The target is a bacterial CSD domain-containing protein: MYGLLAIFWSLGFLSIIGYVYGRKIKRNFRGETGTIKWFDPSKGYGFLIRDKGGDLFVHLRSVQSQDRRKLKENTRVRFSVENTEKGPQAENIKII

The starting antibody Fv, numbered sequentially along each chain, is: VH: EVQLVESGGGLVQPGKSLKLSCEASGFTVGNYYMHWVRQAPGRGLESVAYISQDSAIIKYADAVKGRFTVSRDNAKNLLFLQMNILKSEDTAMYYCARTNLPRNYWGQGTMVTVSS VL: DIQMTQSPSSLPASLGDRVTINCQASQDIGKYLNWYQQKPGKAPKLLIYYASHLNDGVPSRFSGSGSGRDSSFTISSLESEDIGSYYCQQTATHLYTFGPGTKLEIK

All structures and outcomes here come from computation, and none has been measured in the laboratory.

What happens with tryptophan in place of light His53 and arginine in place of light Tyr96? The variant comes out far behind the starting design in the prediction. His53, in CDR-L2, rests against target Tyr45, and Tyr96, in CDR-L3, hydrogen-bonds to target Asp55. The variant cannot be placed reliably on the target, so no new contacts explain the loss. The starting design remains the incumbent.

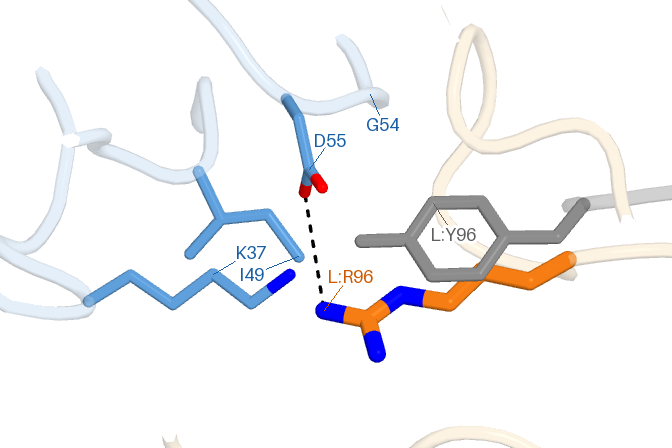
Arginine (orange) in place of light Tyr96 (gray), with target Lys37, Ile49, Gly54 and Asp55 (blue). Throughout, dashed lines are the polar contacts of just the one model drawn; only those that persist from model to model count as bonds in the text.

How does the design fare with phenylalanine in place of heavy Tyr33 and methionine in place of light His53? The modelled interaction gets stronger. In CDR-H1, Phe33 gives up tyrosine's hydrogen bond and packing with target Lys37 but stays against target Ile49. Met53 keeps the contact with target Tyr45. Both side chains are less polar than before, which may suit these hydrophobic partners, though neither is tested alone. Both edits enter the incumbent.

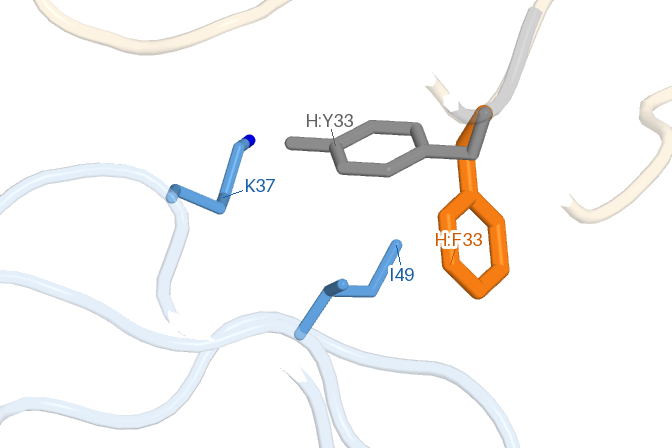
Phenylalanine in place of heavy Tyr33, with target Lys37 and Ile49.

What about serine in place of both light Gly30 and light Thr91? This pair scores below the incumbent. In CDR-L1, Gly30 only grazes the target, whereas Ser30 hydrogen-bonds to the backbone of target Lys86. In CDR-L3, Ser91 keeps threonine's contacts with target Asp55 and adds a hydrogen bond. However, light Lys31 loses its backbone bond to target Lys86, and heavy Leu101 leaves target Trp38 and Phe47. These losses may outweigh the new bonds.

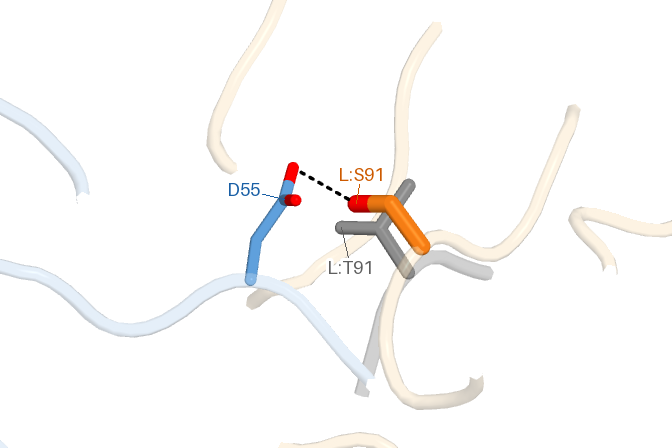
Serine in place of light Thr91, with target Asp55.

In CDR-H2, what follows from arginine in place of heavy Tyr50 and asparagine in place of heavy Gln53? The edits are predicted to weaken binding. Tyr50 only brushes target Gly53, and Arg50 does little more around target Ile49, Gly53 and Gly54. The shorter Asn53 loses glutamine's faint contact with target Thr35 and Asn74, while light His94 stops packing against target Gly53. Arginine may be bringing a charge to the interface without a partner.

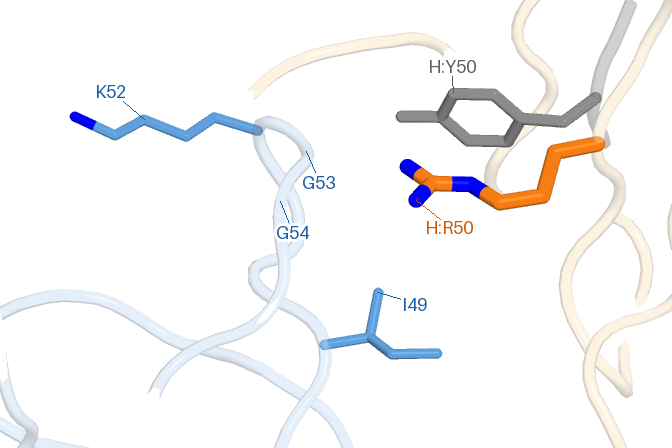
Arginine in place of heavy Tyr50, with target Ile49, Lys52, Gly53 and Gly54.

What is the effect of threonine in place of heavy Ile57 and tyrosine in place of heavy Arg98? The modelled interaction gets weaker. In CDR-H2, Thr57 trades packing against target Asp51 for a hydrogen bond to its backbone. In CDR-H3, Tyr98 hydrogen-bonds to target Glu73, which Arg98 hardly reaches. Heavy Arg103 also gains a salt bridge to that glutamate, but heavy Leu101 leaves target Phe47. Polar contacts must compete with water, so they may not repay the lost packing.

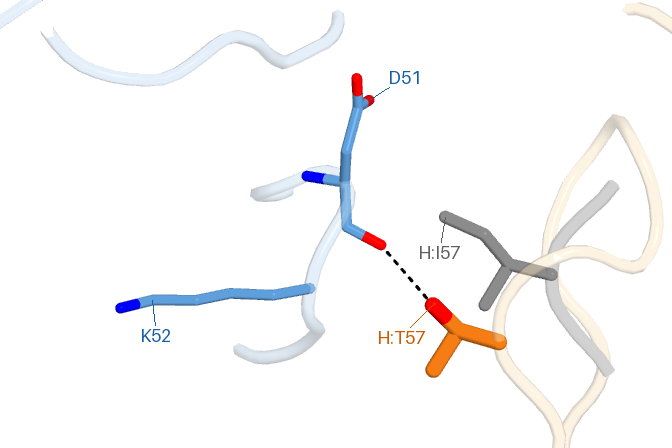
Threonine in place of heavy Ile57, with target Asp51 and Lys52.

Where do aspartate in place of heavy Asn31 and glutamate in place of light Thr91 leave the design? It falls far behind in the prediction. Asp31, in CDR-H1, preserves the backbone hydrogen bond to target Asn74. Glu91 keeps threonine's contacts and forms a salt bridge with target Lys37, but it also sets a negative charge beside target Asp55. Repulsion there is a plausible cause, although both edits add charge.

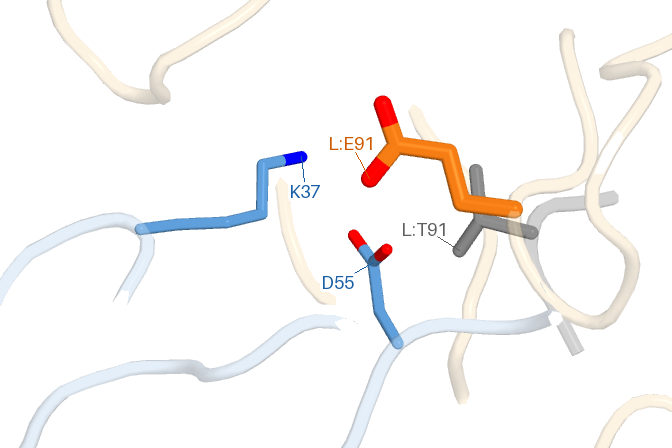
Glutamate in place of light Thr91, with target Lys37 and Asp55.

What comes of glutamine in place of light Tyr32 and serine in place of light Thr93? The variant scores far below the incumbent. Tyr32, in CDR-L1, lies against target Asp55, Leu56, Phe57, Gly87 and Pro88, and hydrogen-bonds to the backbones of Phe57 and Pro88. Gln32 holds on only to target Asp55. Position 93, in CDR-L3, skims target Gly53 and Gly54 with either side chain, so the missing ring is the likelier explanation.

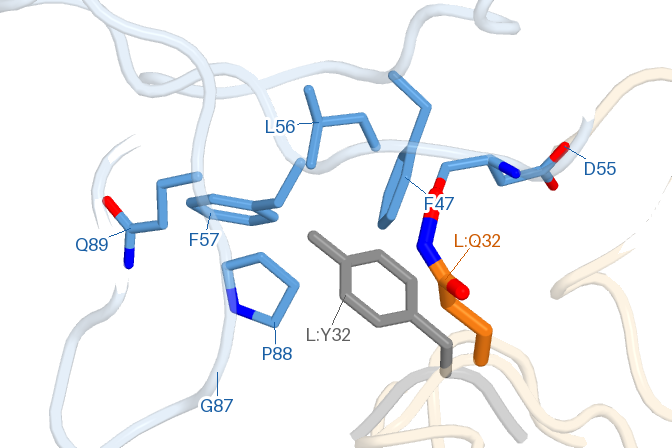
Glutamine in place of light Tyr32, with target Asp55, Leu56, Phe57, Gly87 and Pro88.

How do isoleucine in place of heavy Arg98 and glutamine in place of light Tyr96 compare with the incumbent? Together they come out behind in the prediction. Ile98 loses arginine's marginal contact with target Glu73, though heavy Arg103 gains a salt bridge there. Tyr96 packs against target Gly54 and Asp55 and hydrogen-bonds to the latter, whereas Gln96 scarcely reaches the target. Heavy Asn100 loses its hydrogen bonds too. Glutamine seems too short to stand in for this tyrosine.

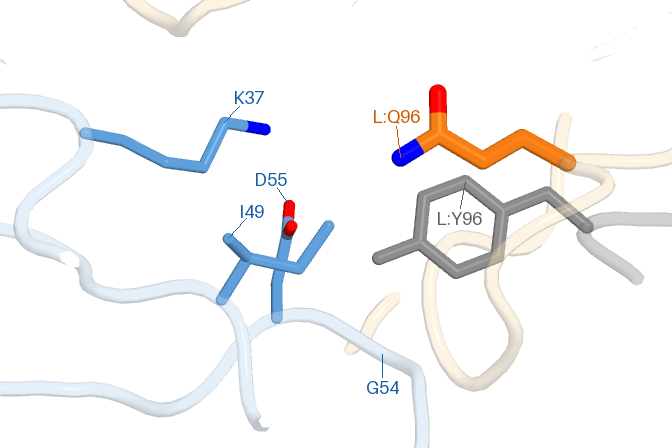
Glutamine in place of light Tyr96, with target Lys37, Ile49, Gly54 and Asp55.

What happens with leucine in place of light Lys31 and phenylalanine in place of light Met53? The pair is predicted to strengthen binding. Leu31, in CDR-L1, keeps the packing and backbone bond with target Lys86 while removing a positive charge from beside it. Phe53 retains methionine's contact with target Tyr45 and also reaches target Phe57. Relief of repulsion and wider aromatic packing could each contribute. Both edits are carried into the new incumbent.

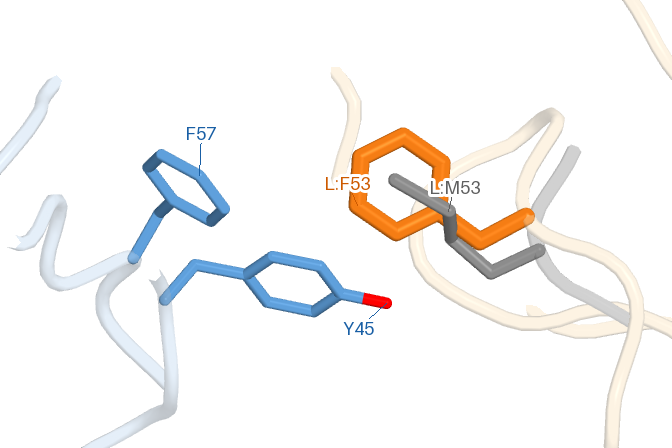
Phenylalanine in place of light Met53, with target Tyr45 and Phe57.

What if lysine returns in place of light Leu31, with arginine in place of light Tyr50? The modelled interaction becomes much weaker. Lys31 makes the same contacts with target Lys86 as leucine, and Arg50, in CDR-L2, still lies against target Phe47 and Phe57. Heavy Gln53 and light His94 lose hydrogen bonds elsewhere. The contacts at the edited positions do not explain so large a drop, but both new charges may be poorly accommodated.

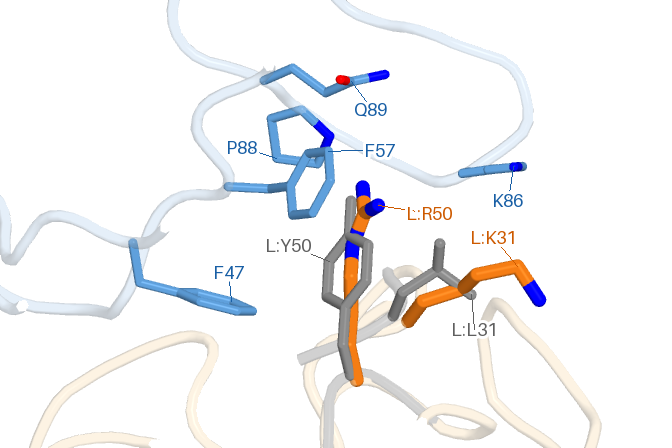
Arginine in place of light Tyr50 and lysine in place of light Leu31, with target Phe47, Phe57 and Lys86.

How does CDR-H3 respond to tyrosine in place of heavy Asn100 and glycine in place of heavy Pro102? The design scores below the incumbent. Tyr100 packs against target Lys37, which asparagine only grazes, but Gly102 gives up proline's contact with target Trp38. Heavy Thr99 also loses its backbone bond to target Lys37. Exchanging rigid proline for flexible glycine may loosen the loop.

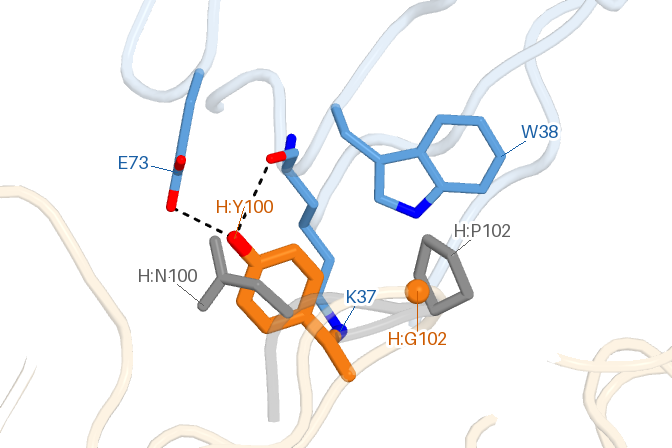
Tyrosine in place of heavy Asn100 and glycine in place of heavy Pro102, with target Lys37, Trp38 and Glu73.

What results from serine in place of both heavy Tyr32 and light Thr91? This variant comes out ahead in the prediction. In CDR-H1, Ser32 surrenders tyrosine's packing and hydrogen bond with target Glu73, but heavy Arg98 now forms a salt bridge to that glutamate. Heavy Asn31 and Gln53 also settle against target Asn74, so removing the ring may make room for its neighbours. Light Ser91 matches threonine's contacts with target Asp55; having also appeared in a losing pair, it cannot be assumed to help. Both serines join the incumbent.

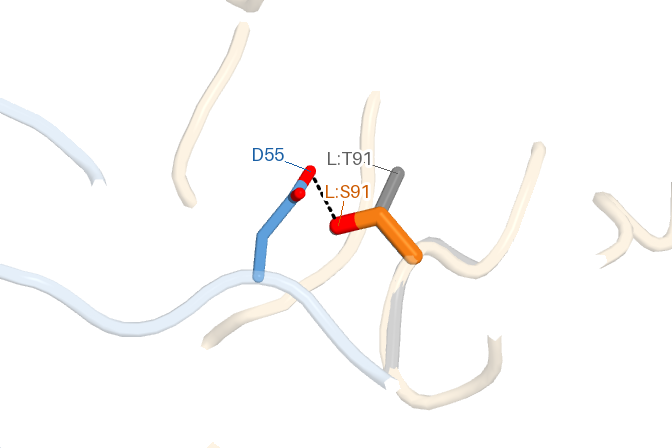
Serine in place of light Thr91, with target Asp55.

What do tryptophan in place of heavy Tyr50 and aspartate in place of light Tyr50 do? They are predicted to weaken binding greatly. In the incumbent, the heavy tyrosine rests on target Ile49 and the light one on target Phe47 and Phe57. The variant has no dependable modelled position, leaving the cause uncertain. A small charged group would be a poor match for those phenylalanines, and tryptophan could be too bulky.

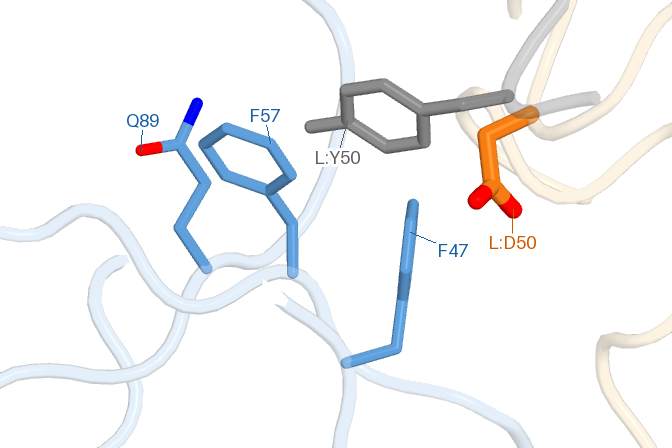
Aspartate in place of light Tyr50, laid onto the earlier design's pose, with target Phe47, Phe57 and Gln89.

What about valine in place of heavy Thr99 and phenylalanine in place of light Tyr49? The modelled interaction gets weaker. Each edit removes a hydroxyl. Val99, in CDR-H3, keeps the backbone bond to target Lys37. Phe49, in the framework, still packs against target Tyr45 and Phe47 but cannot make tyrosine's hydrogen bond to Tyr45. That loss may matter, as may heavy Leu101 leaving target Phe47 and Asp55.

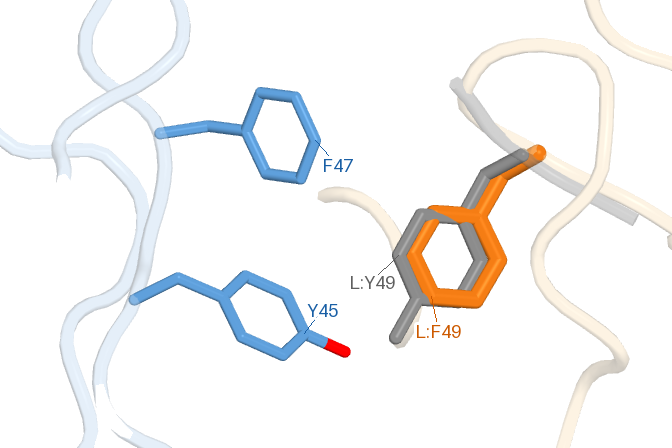
Phenylalanine in place of light Tyr49, with target Tyr45 and Phe47.

How does the design fare with glutamine in place of light Tyr32 and tyrosine in place of light Phe53? It scores far below the incumbent. Tyr53 preserves the packing against target Tyr45 and Phe57. Gln32, however, replaces tyrosine's broad contact with a hydrogen bond to the backbone of target Asp55. This glutamine accompanies a large drop with different partner edits, which strongly suggests that the tyrosine is an anchor.

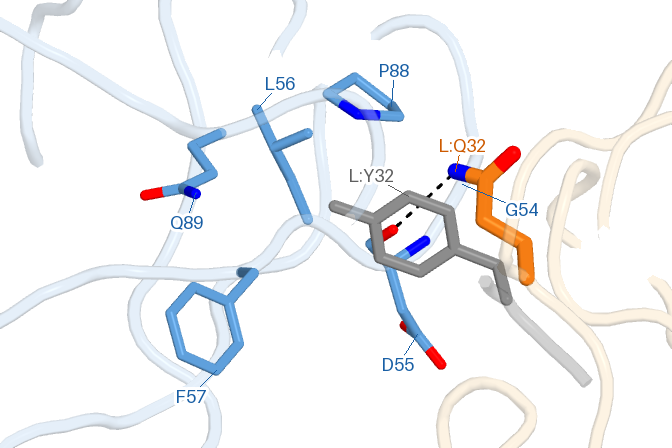
Glutamine in place of light Tyr32, with target Asp55, Leu56, Phe57 and Pro88.

The best design overall carries heavy Ser32 and Phe33 with light Leu31, Phe53 and Ser91. It is confidently modelled and comes out far ahead of the start in the prediction: VH: EVQLVESGGGLVQPGKSLKLSCEASGFTVGNSFMHWVRQAPGRGLESVAYISQDSAIIKYADAVKGRFTVSRDNAKNLLFLQMNILKSEDTAMYYCARTNLPRNYWGQGTMVTVSS VL: DIQMTQSPSSLPASLGDRVTINCQASQDIGLYLNWYQQKPGKAPKLLIYYASFLNDGVPSRFSGSGSGRDSSFTISSLESEDIGSYYCQQSATHLYTFGPGTKLEIK

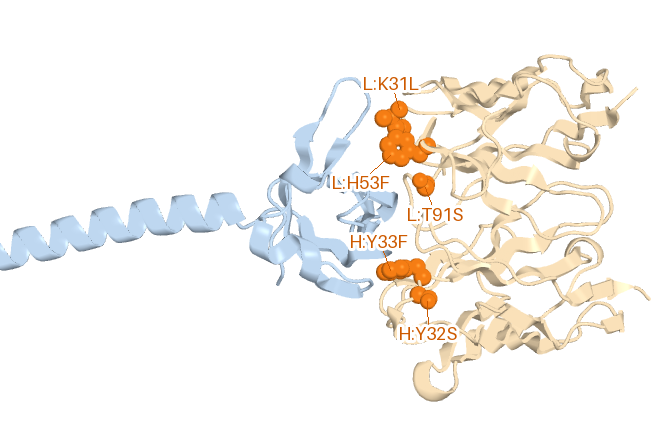
The whole final complex, with the target pale blue, the binder pale orange and side chains that differ from the start as orange spheres.

The predictions favor aromatic cover for the target's strand residues Tyr45, Phe47 and Phe57, supplied by light Tyr32, Tyr49, Tyr50 and Phe53, with the hydrogen-bonding hydroxyls of Tyr32 and Tyr49 retained. They also favor heavy Phe33 and Tyr50 against target Ile49, heavy Pro102 against target Trp38, and a neutral light Leu31 beside target Lys86. Near target Asp55, they favor serine or threonine at light 91 and tyrosine at light 96. A small heavy residue 32 appears to let heavy Arg98 reach target Glu73.

The predictions disfavor an acid beside target Asp55, charged replacements for either chain's Tyr50, and trading close packing for an extra hydrogen bond. Because every trial pairs its edits, these preferences for individual positions remain inferences.